The target was a DUF1987 domain-containing protein from Bacteroidales.

Target sequence: MVDKIYLEPTLTTPRVILDRESGVFLIQGKSLPEDVKSFYHPLIIWLDSYQENPNPKTVFEFDFEYFNTASSKMLLHLMNRLKMLHSQGYDVEIIWRYPQNDAELEEAGEELAEIIKVPFKILAKPEQ

Starting minibinder sequence: MSEKARRKVKLLVERLEEVKELFNKDKKRAYRVLEDAFDDLFDGNNKEVVRAFMELLEILGDKKGRYSLEDVEEAIERLEKAFRKVAAKQ

Backbone model:
Amino acid sequence: MVDKIYLEPTLTTPRVILDRESGVFLIQGKSLPEDVKSFYHPLIIWLDSYQENPNPKTVFEFDFEYFNTASSKMLLHLMNRLKMLHSQGYDVEIIWRYPQNDAELEEAGEELAEIIKVPFKILAKPEQ
Amino acid sequence: MSEKARRKVKLLVERLEEVKELFNKDKKRAYRVLEDAFDDLFDGNNKEVVRAFMELLEILGDKKGRYSLEDVEEAIERLEKAFRKVAAKQ
């Protein structure tokens, strides 16, 4: 059994929910960690373990207000795990949410969708 | 091309040779070598380079036996070519 991950958001790190039992997979908020590998590595390890007994369907939501370049490399590693899961025949969907009128975050989602090639929704949020 | 960029290309080539050698011996380690190379040697956002890294990672992470050494060699060639283009602008 893979343990659940629940991380509260801080001013520099996002909220994280990785919960196989409830089916909630969410990273939400600002990603400016001082040590980006230390923050994301446990999440990557969790996904590696999850792949051994995944849910039939995985919907993973990314809901960033902001992230730096160092975080973007870690996002690629996380999404690559989701791509590997999808390639094994499981139902996988990525939801990329971005603040309305944030062209940089919209473009980032579009670029990731082209690279990862997993069912991928890009959805604008109201500014409030 | 700067001396720093030249060193990165040299290190990438060395890591890619290690990946090729490991593919049929220890594929999990090959994946880790490539993932570390991505983290250590690439600090930009060039789409061609990112795509080439992700393609090779997919080959190395495949658990269904869908890829051959020839597939690895072709993906390495694309990655090296893309990386050299970026390095040449330095």

All structures, and the direction of every change in binding, were computed predictions that no measurement confirmed.

## Variant 1: positions 47 and 58

The mutations p.Lys47Met and p.Glu58Phe both lay in the binder's third helix. Lys47 had rested against target Glu111, and Glu58 had formed a salt bridge with target Lys83. The calculation strongly favored the variant, which became the running best. Met47 stayed against Glu111, while Phe58 spread across target Lys83, Met84 and Ser87, and binder Asp39 gained a salt bridge to target Lys37. Broader nonpolar contact may have outweighed the lost charge pair, although neither mutation was tested alone.

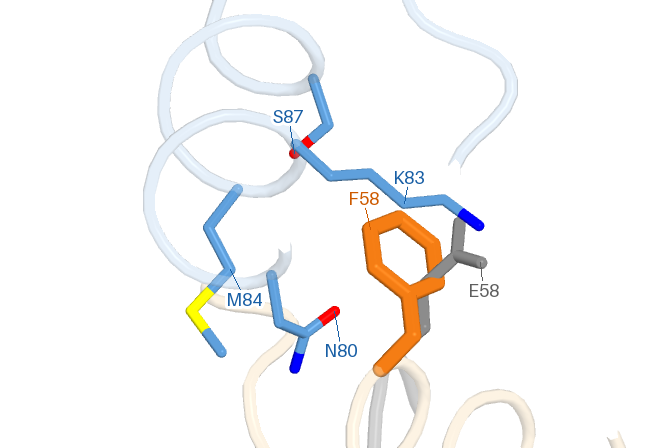
Binder p.Glu58Phe beside target Asn80, Lys83, Met84 and Ser87, with the old side chain gray, the new one orange and target residues blue. Throughout, dashed lines are the polar contacts of just the one model drawn; a bond that most other predictions lack is treated as absent in the text.

## Variant 2: positions 35 and 57

This variant paired p.Glu35Asn with p.Leu57Asp. Glu35, in the second helix, had lain against target His77 and formed a salt bridge with target Arg81; Leu57, in the third, had only grazed target His77, Asn80 and Met84. It came out far behind the running best. Asn35 hydrogen-bonded to His77 and Asp57 to Asn80, but binder Tyr31 and Arg66 lost their respective bonds to target Asn80 and Ser87. A carboxylate may have been costly in the leucine's surroundings.

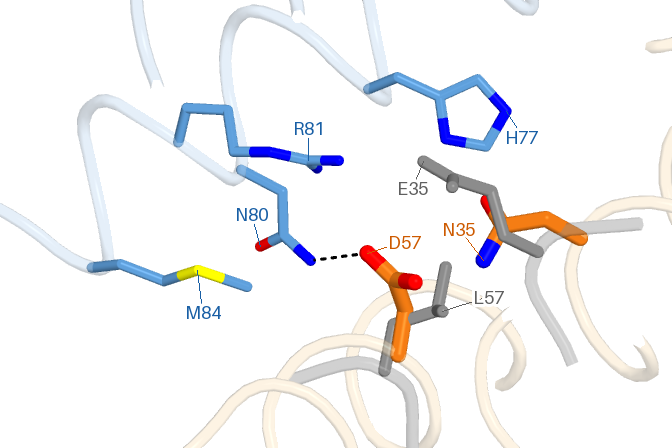
Binder p.Glu35Asn and p.Leu57Asp with target His77, Asn80, Arg81 and Met84.

## Variant 3: positions 31 and 39

The second helix received p.Tyr31Ile and p.Asp39Asn. Tyr31 had hydrogen-bonded to target Asn80 and Arg81 and leaned on Arg81 and Met84. Asp39 had paired with target Lys37 and hydrogen-bonded to His77 and, through the backbone, Lys73. The predicted effect was strongly negative. Ile31 scarcely reached the target, and Asn39 kept the hydrogen bonds without the salt bridge. Either loss could have contributed.

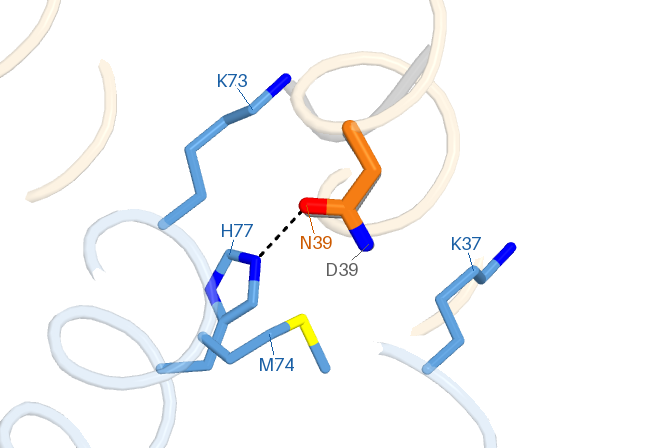
Binder p.Asp39Asn with target Lys37, Lys73, Met74 and His77.

## Variant 4: positions 42 and 64

The loop mutations p.Phe42Met and p.Lys64Tyr replaced a phenylalanine with a backbone hydrogen bond to target Lys73 and a lysine lying against target Gln88. The pair was disfavored by the calculation. Both contacts survived, although binder Val50 parted from target Leu76. The contacts at the mutated sites did not explain the result.

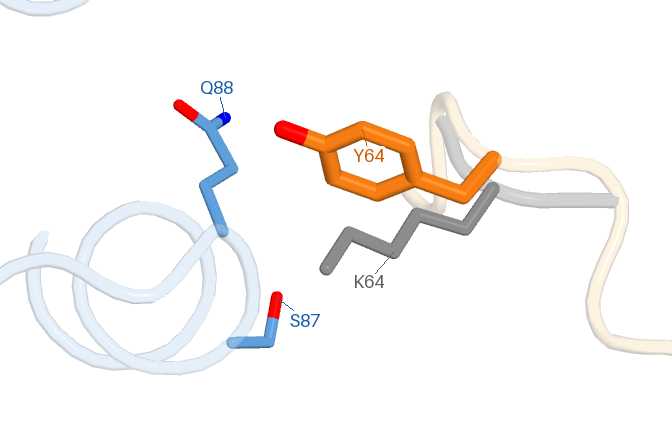
Binder p.Lys64Tyr with target Ser87 and Gln88.

## Variant 5: positions 35 and 47

Here p.Glu35Asn accompanied p.Met47Tyr. Glu35 had engaged target His77 and Arg81, and Met47 had touched target Glu111. The variant was predicted to destabilize the complex greatly. No reliable binding arrangement emerged, so a poor fit of the bulky tyrosine remained conjecture.

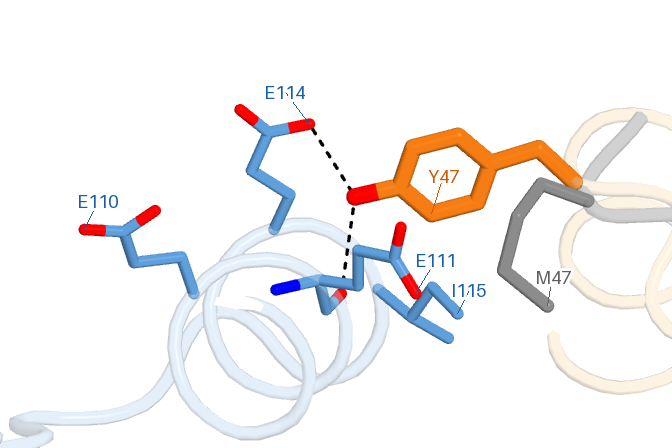
Binder p.Met47Tyr with target Glu110, Glu111, Glu114 and Ile115.

## Variant 6: positions 58 and 64

Leucines entered through p.Phe58Leu and p.Lys64Leu, where Phe58 had covered target Lys83, Met84 and Ser87 and Lys64 had met target Gln88. The variant came out behind in the prediction. Leu58 no longer reached Ser87, Leu64 only brushed the target, and binder Asp39 lost its salt bridge. Leucine may have covered this patch less fully than the aromatic ring.

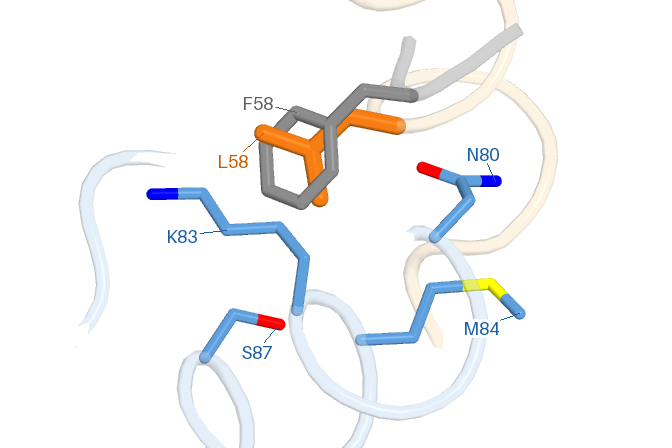
Binder p.Phe58Leu with target Asn80, Lys83, Met84 and Ser87.

## Variant 7: positions 35 and 64

The mutation p.Glu35Asp shortened the acid that had paired with target Arg81, while p.Lys64Tyr changed the residue against target Gln88. The calculation strongly disfavored them. Tyr64 still met Gln88, and Asp35 hydrogen-bonded to target His77, but the salt bridge disappeared, as did the packing of binder Tyr31 against Arg81. Keeping a charge without its partner may have been costly.

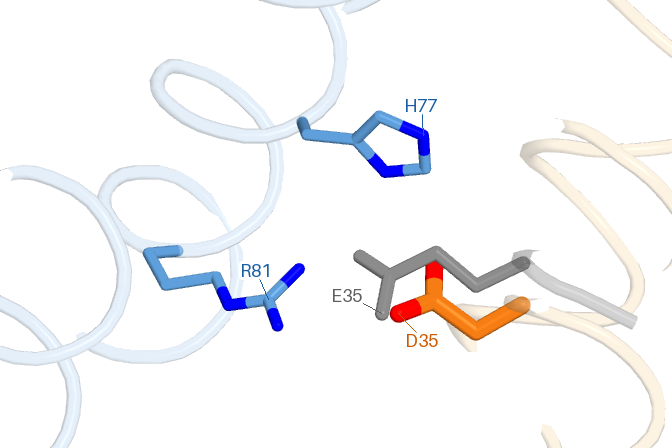
Binder p.Glu35Asp with target His77 and Arg81.

## Variant 8: positions 31 and 57

In this variant, p.Tyr31Phe removed the hydroxyl from a residue bonded to target Asn80 and Arg81, and p.Leu57Met replaced a leucine with only marginal target contact. The predicted effect was about neutral, and the running best was retained. Phe31 lost the hydrogen bonds but still lay against target Arg81 and Met84, while Met57 remained peripheral. This suggested that the ring mattered more than the hydroxyl.

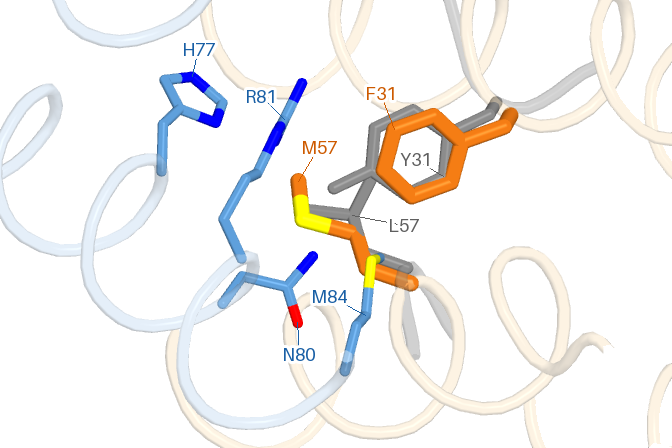
Binder p.Tyr31Phe and p.Leu57Met with target His77, Asn80, Arg81 and Met84.

## Variant 9: positions 35 and 54

The mutations were p.Glu35Ile and p.Met54Arg. Glu35 had contacted target His77 and Arg81, and Met54, in the third helix, had nestled against target Leu76 and Ile115. The variant fell far behind in the prediction and could not be placed on the target with confidence. Removing a polar partner for Arg81 and bringing a long, charged side chain to a hydrophobic patch were both plausible causes.

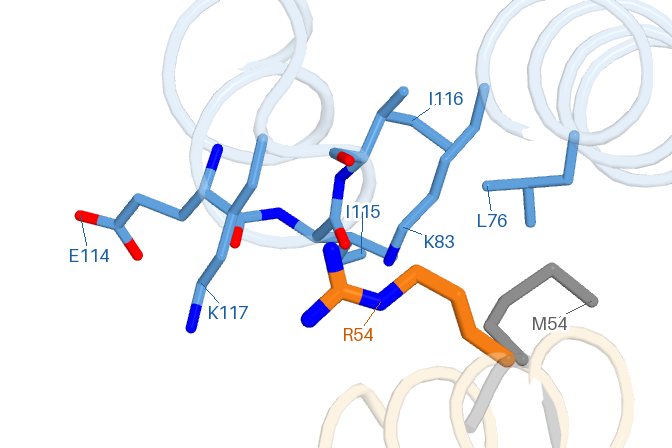
Binder p.Met54Arg, overlaid on the earlier design's pose, with target Leu76, Lys83, Glu114, Ile115, Ile116 and Lys117.

## Variant 10: positions 58 and 63

Next, p.Phe58Val replaced the ring spanning target Lys83, Met84 and Ser87, and p.Lys63Ile altered a loop residue that had skimmed target Gln51 and Gln88. A large destabilization was predicted. Ile63 settled against Gln88, but Val58 reached only Lys83. Binder Arg51 also lost its salt bridge to target Glu114, and binder Arg66 its bond to Ser87. Valine was probably too small for this surface.

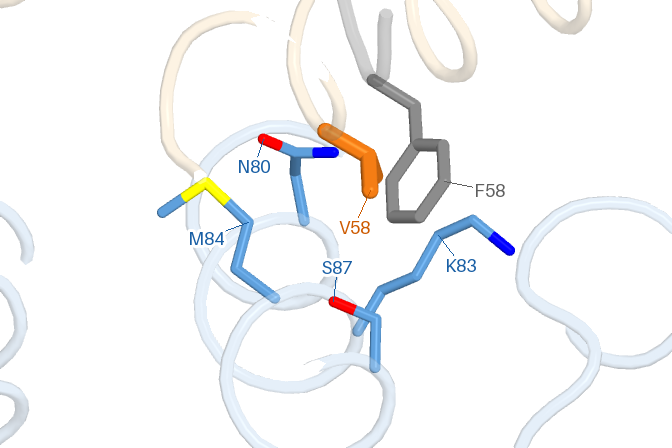
Binder p.Phe58Val with target Asn80, Lys83, Met84 and Ser87.

## Variant 11: positions 35 and 64

This variant combined p.Glu35Asn, at the contact with target His77 and Arg81, and p.Lys64Leu, at the contact with target Gln88. It came out roughly level with the running best and was not carried forward. Asn35 hydrogen-bonded to His77, Leu64 made little contact, and binder Met54 gained contact with target Asn80. The salt bridge thus seemed dispensable when a neutral amide took its place, pointing toward the partner mutations as the liabilities in variants 2 and 5.

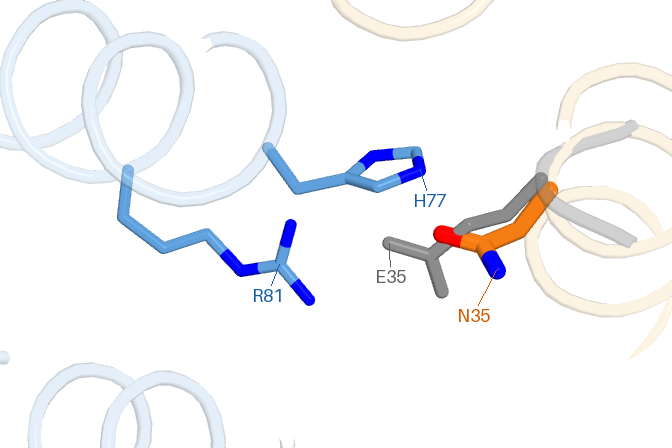
Binder p.Glu35Asn with target His77 and Arg81.

## Variant 12: positions 58 and 66

The mutation p.Phe58Tyr added a hydroxyl to the ring on target Lys83, Met84 and Ser87, while p.Arg66Lys replaced a loop arginine hydrogen-bonded to Ser87. The predicted effect was negative. Tyr58 lost touch with Met84, and Lys66 found no lasting partner. Either the more polar ring or the missing bond could have been responsible.

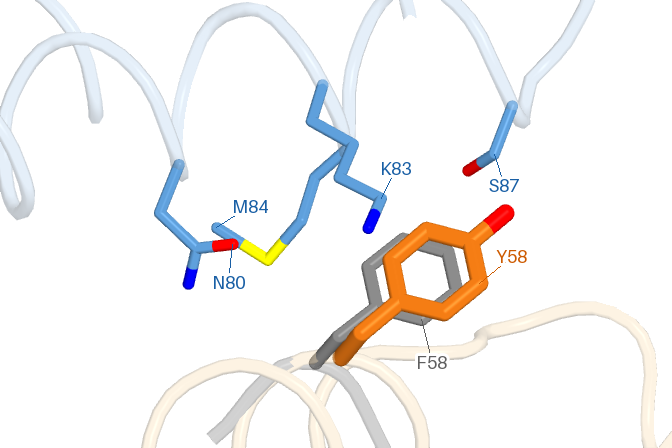
Binder p.Phe58Tyr with target Asn80, Lys83, Met84 and Ser87.

## Variant 13: positions 45 and 54

Here p.Asn45Met changed a loop residue without persistent target contact, and p.Met54Asn changed the residue against target Leu76 and Ile115. The pair was predicted to stabilize the complex, and the variant became the running best. Met45 lay against target Ser72 and Lys73, while Asn54 hydrogen-bonded to target Asn80 and still touched Ile115. Binder Val50 gained contact with Ile115 and binder Phe53 with target Leu76 and His77, although binder Tyr31 lost its hydrogen bonds. Neighboring side chains seemed to take over the packing of Met54 as the loop extended the interface.

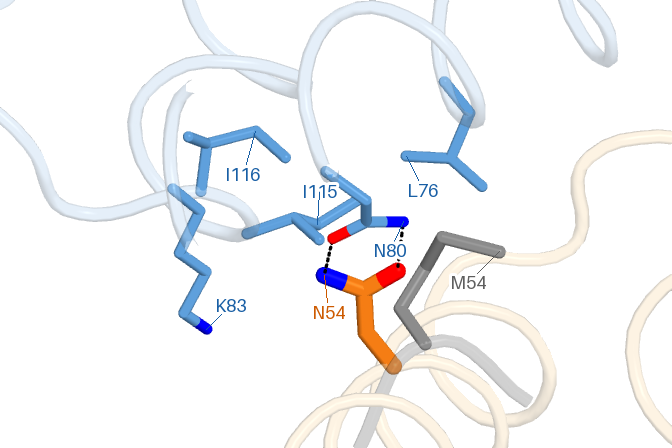
Binder p.Met54Asn with target Leu76, Asn80, Lys83, Ile115 and Ile116.

## Variant 14: positions 39 and 57

The new running best received p.Asp39Phe and p.Leu57Asp. Asp39 had made polar contacts with target Lys37, Lys73 and His77, and Leu57 had come to rest on target Asn80. The variant was strongly disfavored by the calculation. Without a trustworthy model of the complex, lost polar contacts and the new charge were only candidate explanations.

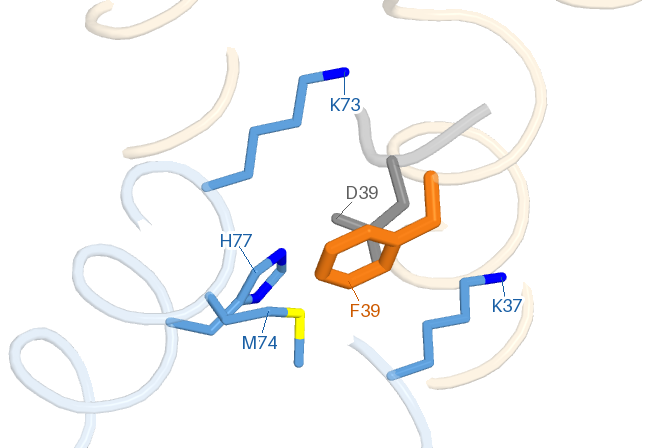
Binder p.Asp39Phe with target Lys37, Lys73, Met74 and His77.

## Variant 15: positions 39 and 64

This time p.Asp39Phe, replacing the partner of target Lys37 and His77, accompanied p.Lys64Phe, replacing a lysine bonded to the backbone of target Ser87. The variant came out far behind. Phe39 lay among target Val36, Lys37, Lys73 and Met74, and Phe64 met target Gln88. Target His77, however, lost its hydrogen bonds with binder positions 35 and 39 and its packing with binder Phe38, which the new contacts apparently did not repay.

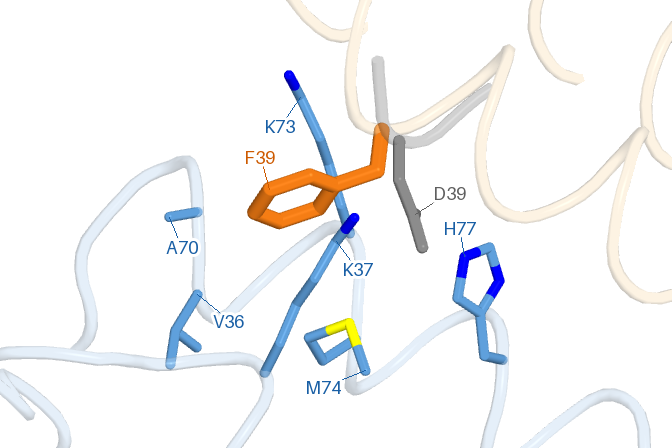
Binder p.Asp39Phe with target Val36, Lys37, Ala70, Lys73, Met74 and His77.

## Variant 16: positions 35 and 57

The pair p.Glu35Asn and p.Leu57Asp recurred in the newer background, where Glu35 had engaged target His77 and Arg81 and Leu57 had touched target Asn80. The predicted effect was strongly negative. Asn35 kept the His77 contacts without the salt bridge, and Asp57 remained against Asn80. Since Asn35 had been tolerated in variant 11, the aspartate was the likelier cause.

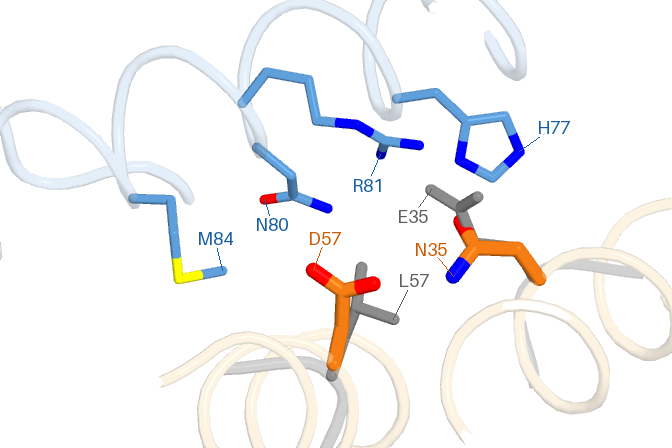
Binder p.Glu35Asn and p.Leu57Asp with target His77, Asn80, Arg81 and Met84.

## Variant 17: positions 39 and 51

The mutations p.Asp39Phe and p.Arg51Gln replaced residues that had formed salt bridges with target Lys37 and Glu114, respectively. They were predicted to destabilize the complex considerably. Phe39 again met target Val36, Lys37, Lys73 and Met74, while binder Gln51 hardly reached Glu114. Binder Glu35 lost its bond to target His77, and binder Phe58 left target Met84. These dispersed losses probably outweighed the added packing.

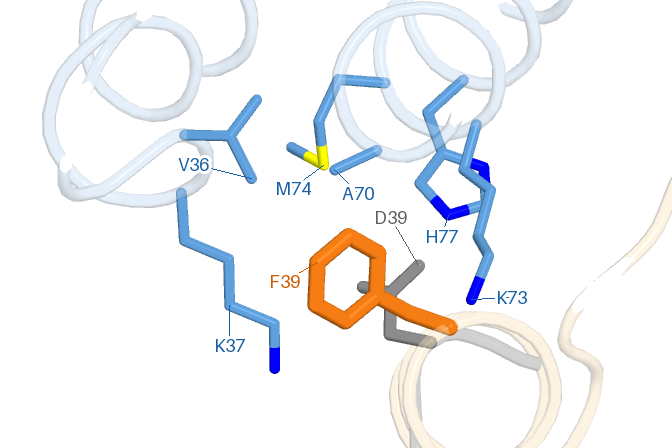
Binder p.Asp39Phe with target Val36, Lys37, Ala70, Lys73, Met74 and His77.

## Variant 18: positions 35 and 39

Together, p.Glu35Asn and p.Asp39Phe replaced neighboring acids that had both hydrogen-bonded to target His77 and had paired with target Arg81 and Lys37, respectively. The variant came out ahead in the prediction and became the running best.

The binder shifted on the target. Asn35 hydrogen-bonded to His77 and Arg81, and Phe39 lay against target Lys37, His41, Met74 and His77. Binder Lys28 gained a salt bridge to target Glu52, and binder Tyr31 bonded to target Asp48. In exchange, binder Phe38 left target Lys73 and Leu76, and binder Phe42 lost its backbone bond. Neither mutation had brought a gain with other partners, which suggested that they cooperated in the shifted arrangement.

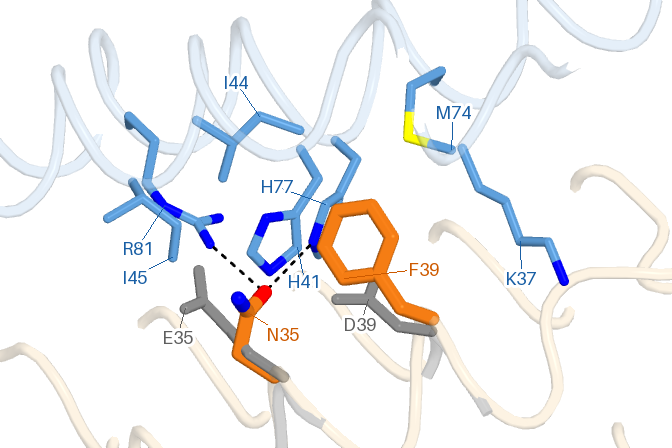
Binder p.Asp39Phe and p.Glu35Asn, the old binder overlaid on the new pose, with target Lys37, His41, Ile44, Ile45, Met74, His77 and Arg81.

## Variant 19: positions 38 and 43

The mutation p.Phe38His changed a second-helix ring resting on target Met74 and His77, and p.Asp43Gln neutralized a loop residue paired with target Lys37. The calculation strongly disfavored the variant. His38 retained only His77, Gln43 made no stable contact, and the salt bridge from binder Lys28 to target Glu52 disappeared. Reduced hydrophobic contact and lost charge pairing could both have contributed.

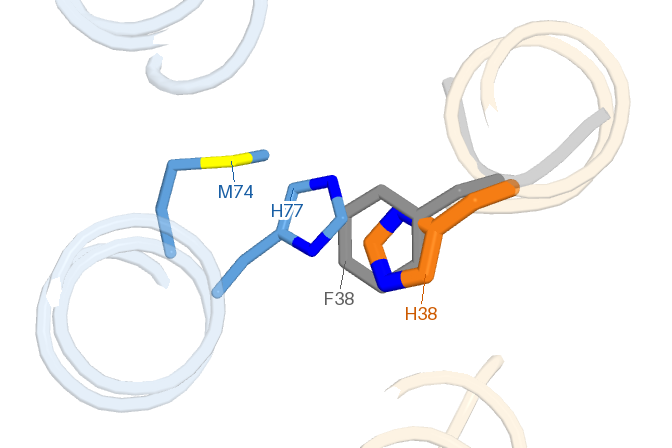
Binder p.Phe38His with target Met74 and His77.

## The resulting design and the target's preferences

Variant 18 was the overall best, carrying p.Glu35Asn, p.Asp39Phe, p.Asn45Met, p.Lys47Met, p.Met54Asn and p.Glu58Phe. It came out far ahead of the starting design, with a confidently predicted interface.

Final sequence: MSEKARRKVKLLVERLEEVKELFNKDKKRAYRVLNDAFFDLFDGMNMEVVRAFNELLFILGDKKGRYSLEDVEEAIERLEKAFRKVAAKQ

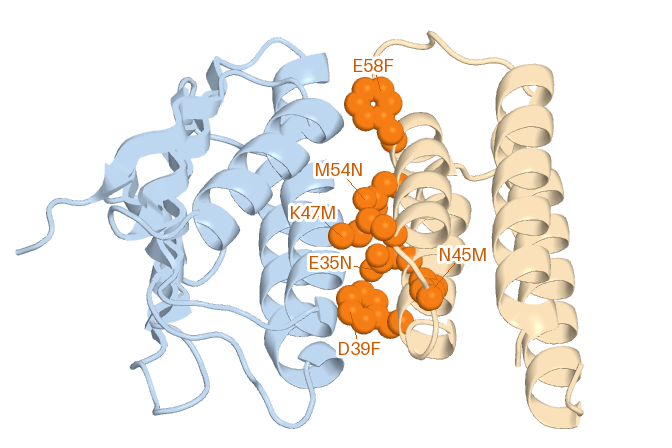
The whole final complex, with the target pale blue, the binder pale orange and side chains differing from the start as orange spheres.

The predictions favored aromatic packing along the target helix running from Ala70 to Gln88. Binder Phe38, Phe39 and Phe42 clustered around target Met74, while binder Phe58 covered target Lys83, Met84 and Ser87. Binder Met45, Met47 and Val50 gathered around target Lys73. At the center, neutral amides were favored, with binder Asn35 bonding to target His77 and Arg81, and binder Asn54 to target Leu76, His77 and Asn80. An aromatic ring at binder position 31 and salt bridges from binder Lys28 and Asp43 to target Glu52 and Lys37 flanked these contacts.

The calculations disfavored variants with aspartate at binder position 57, leucine, valine or tyrosine at 58, aspartate or isoleucine at 35, arginine at 54, tyrosine at 47, or histidine at 38. Because mutations always came in pairs, these individual preferences remained inferences. They also depended on context: phenylalanine at binder position 39 was favored only alongside asparagine at 35.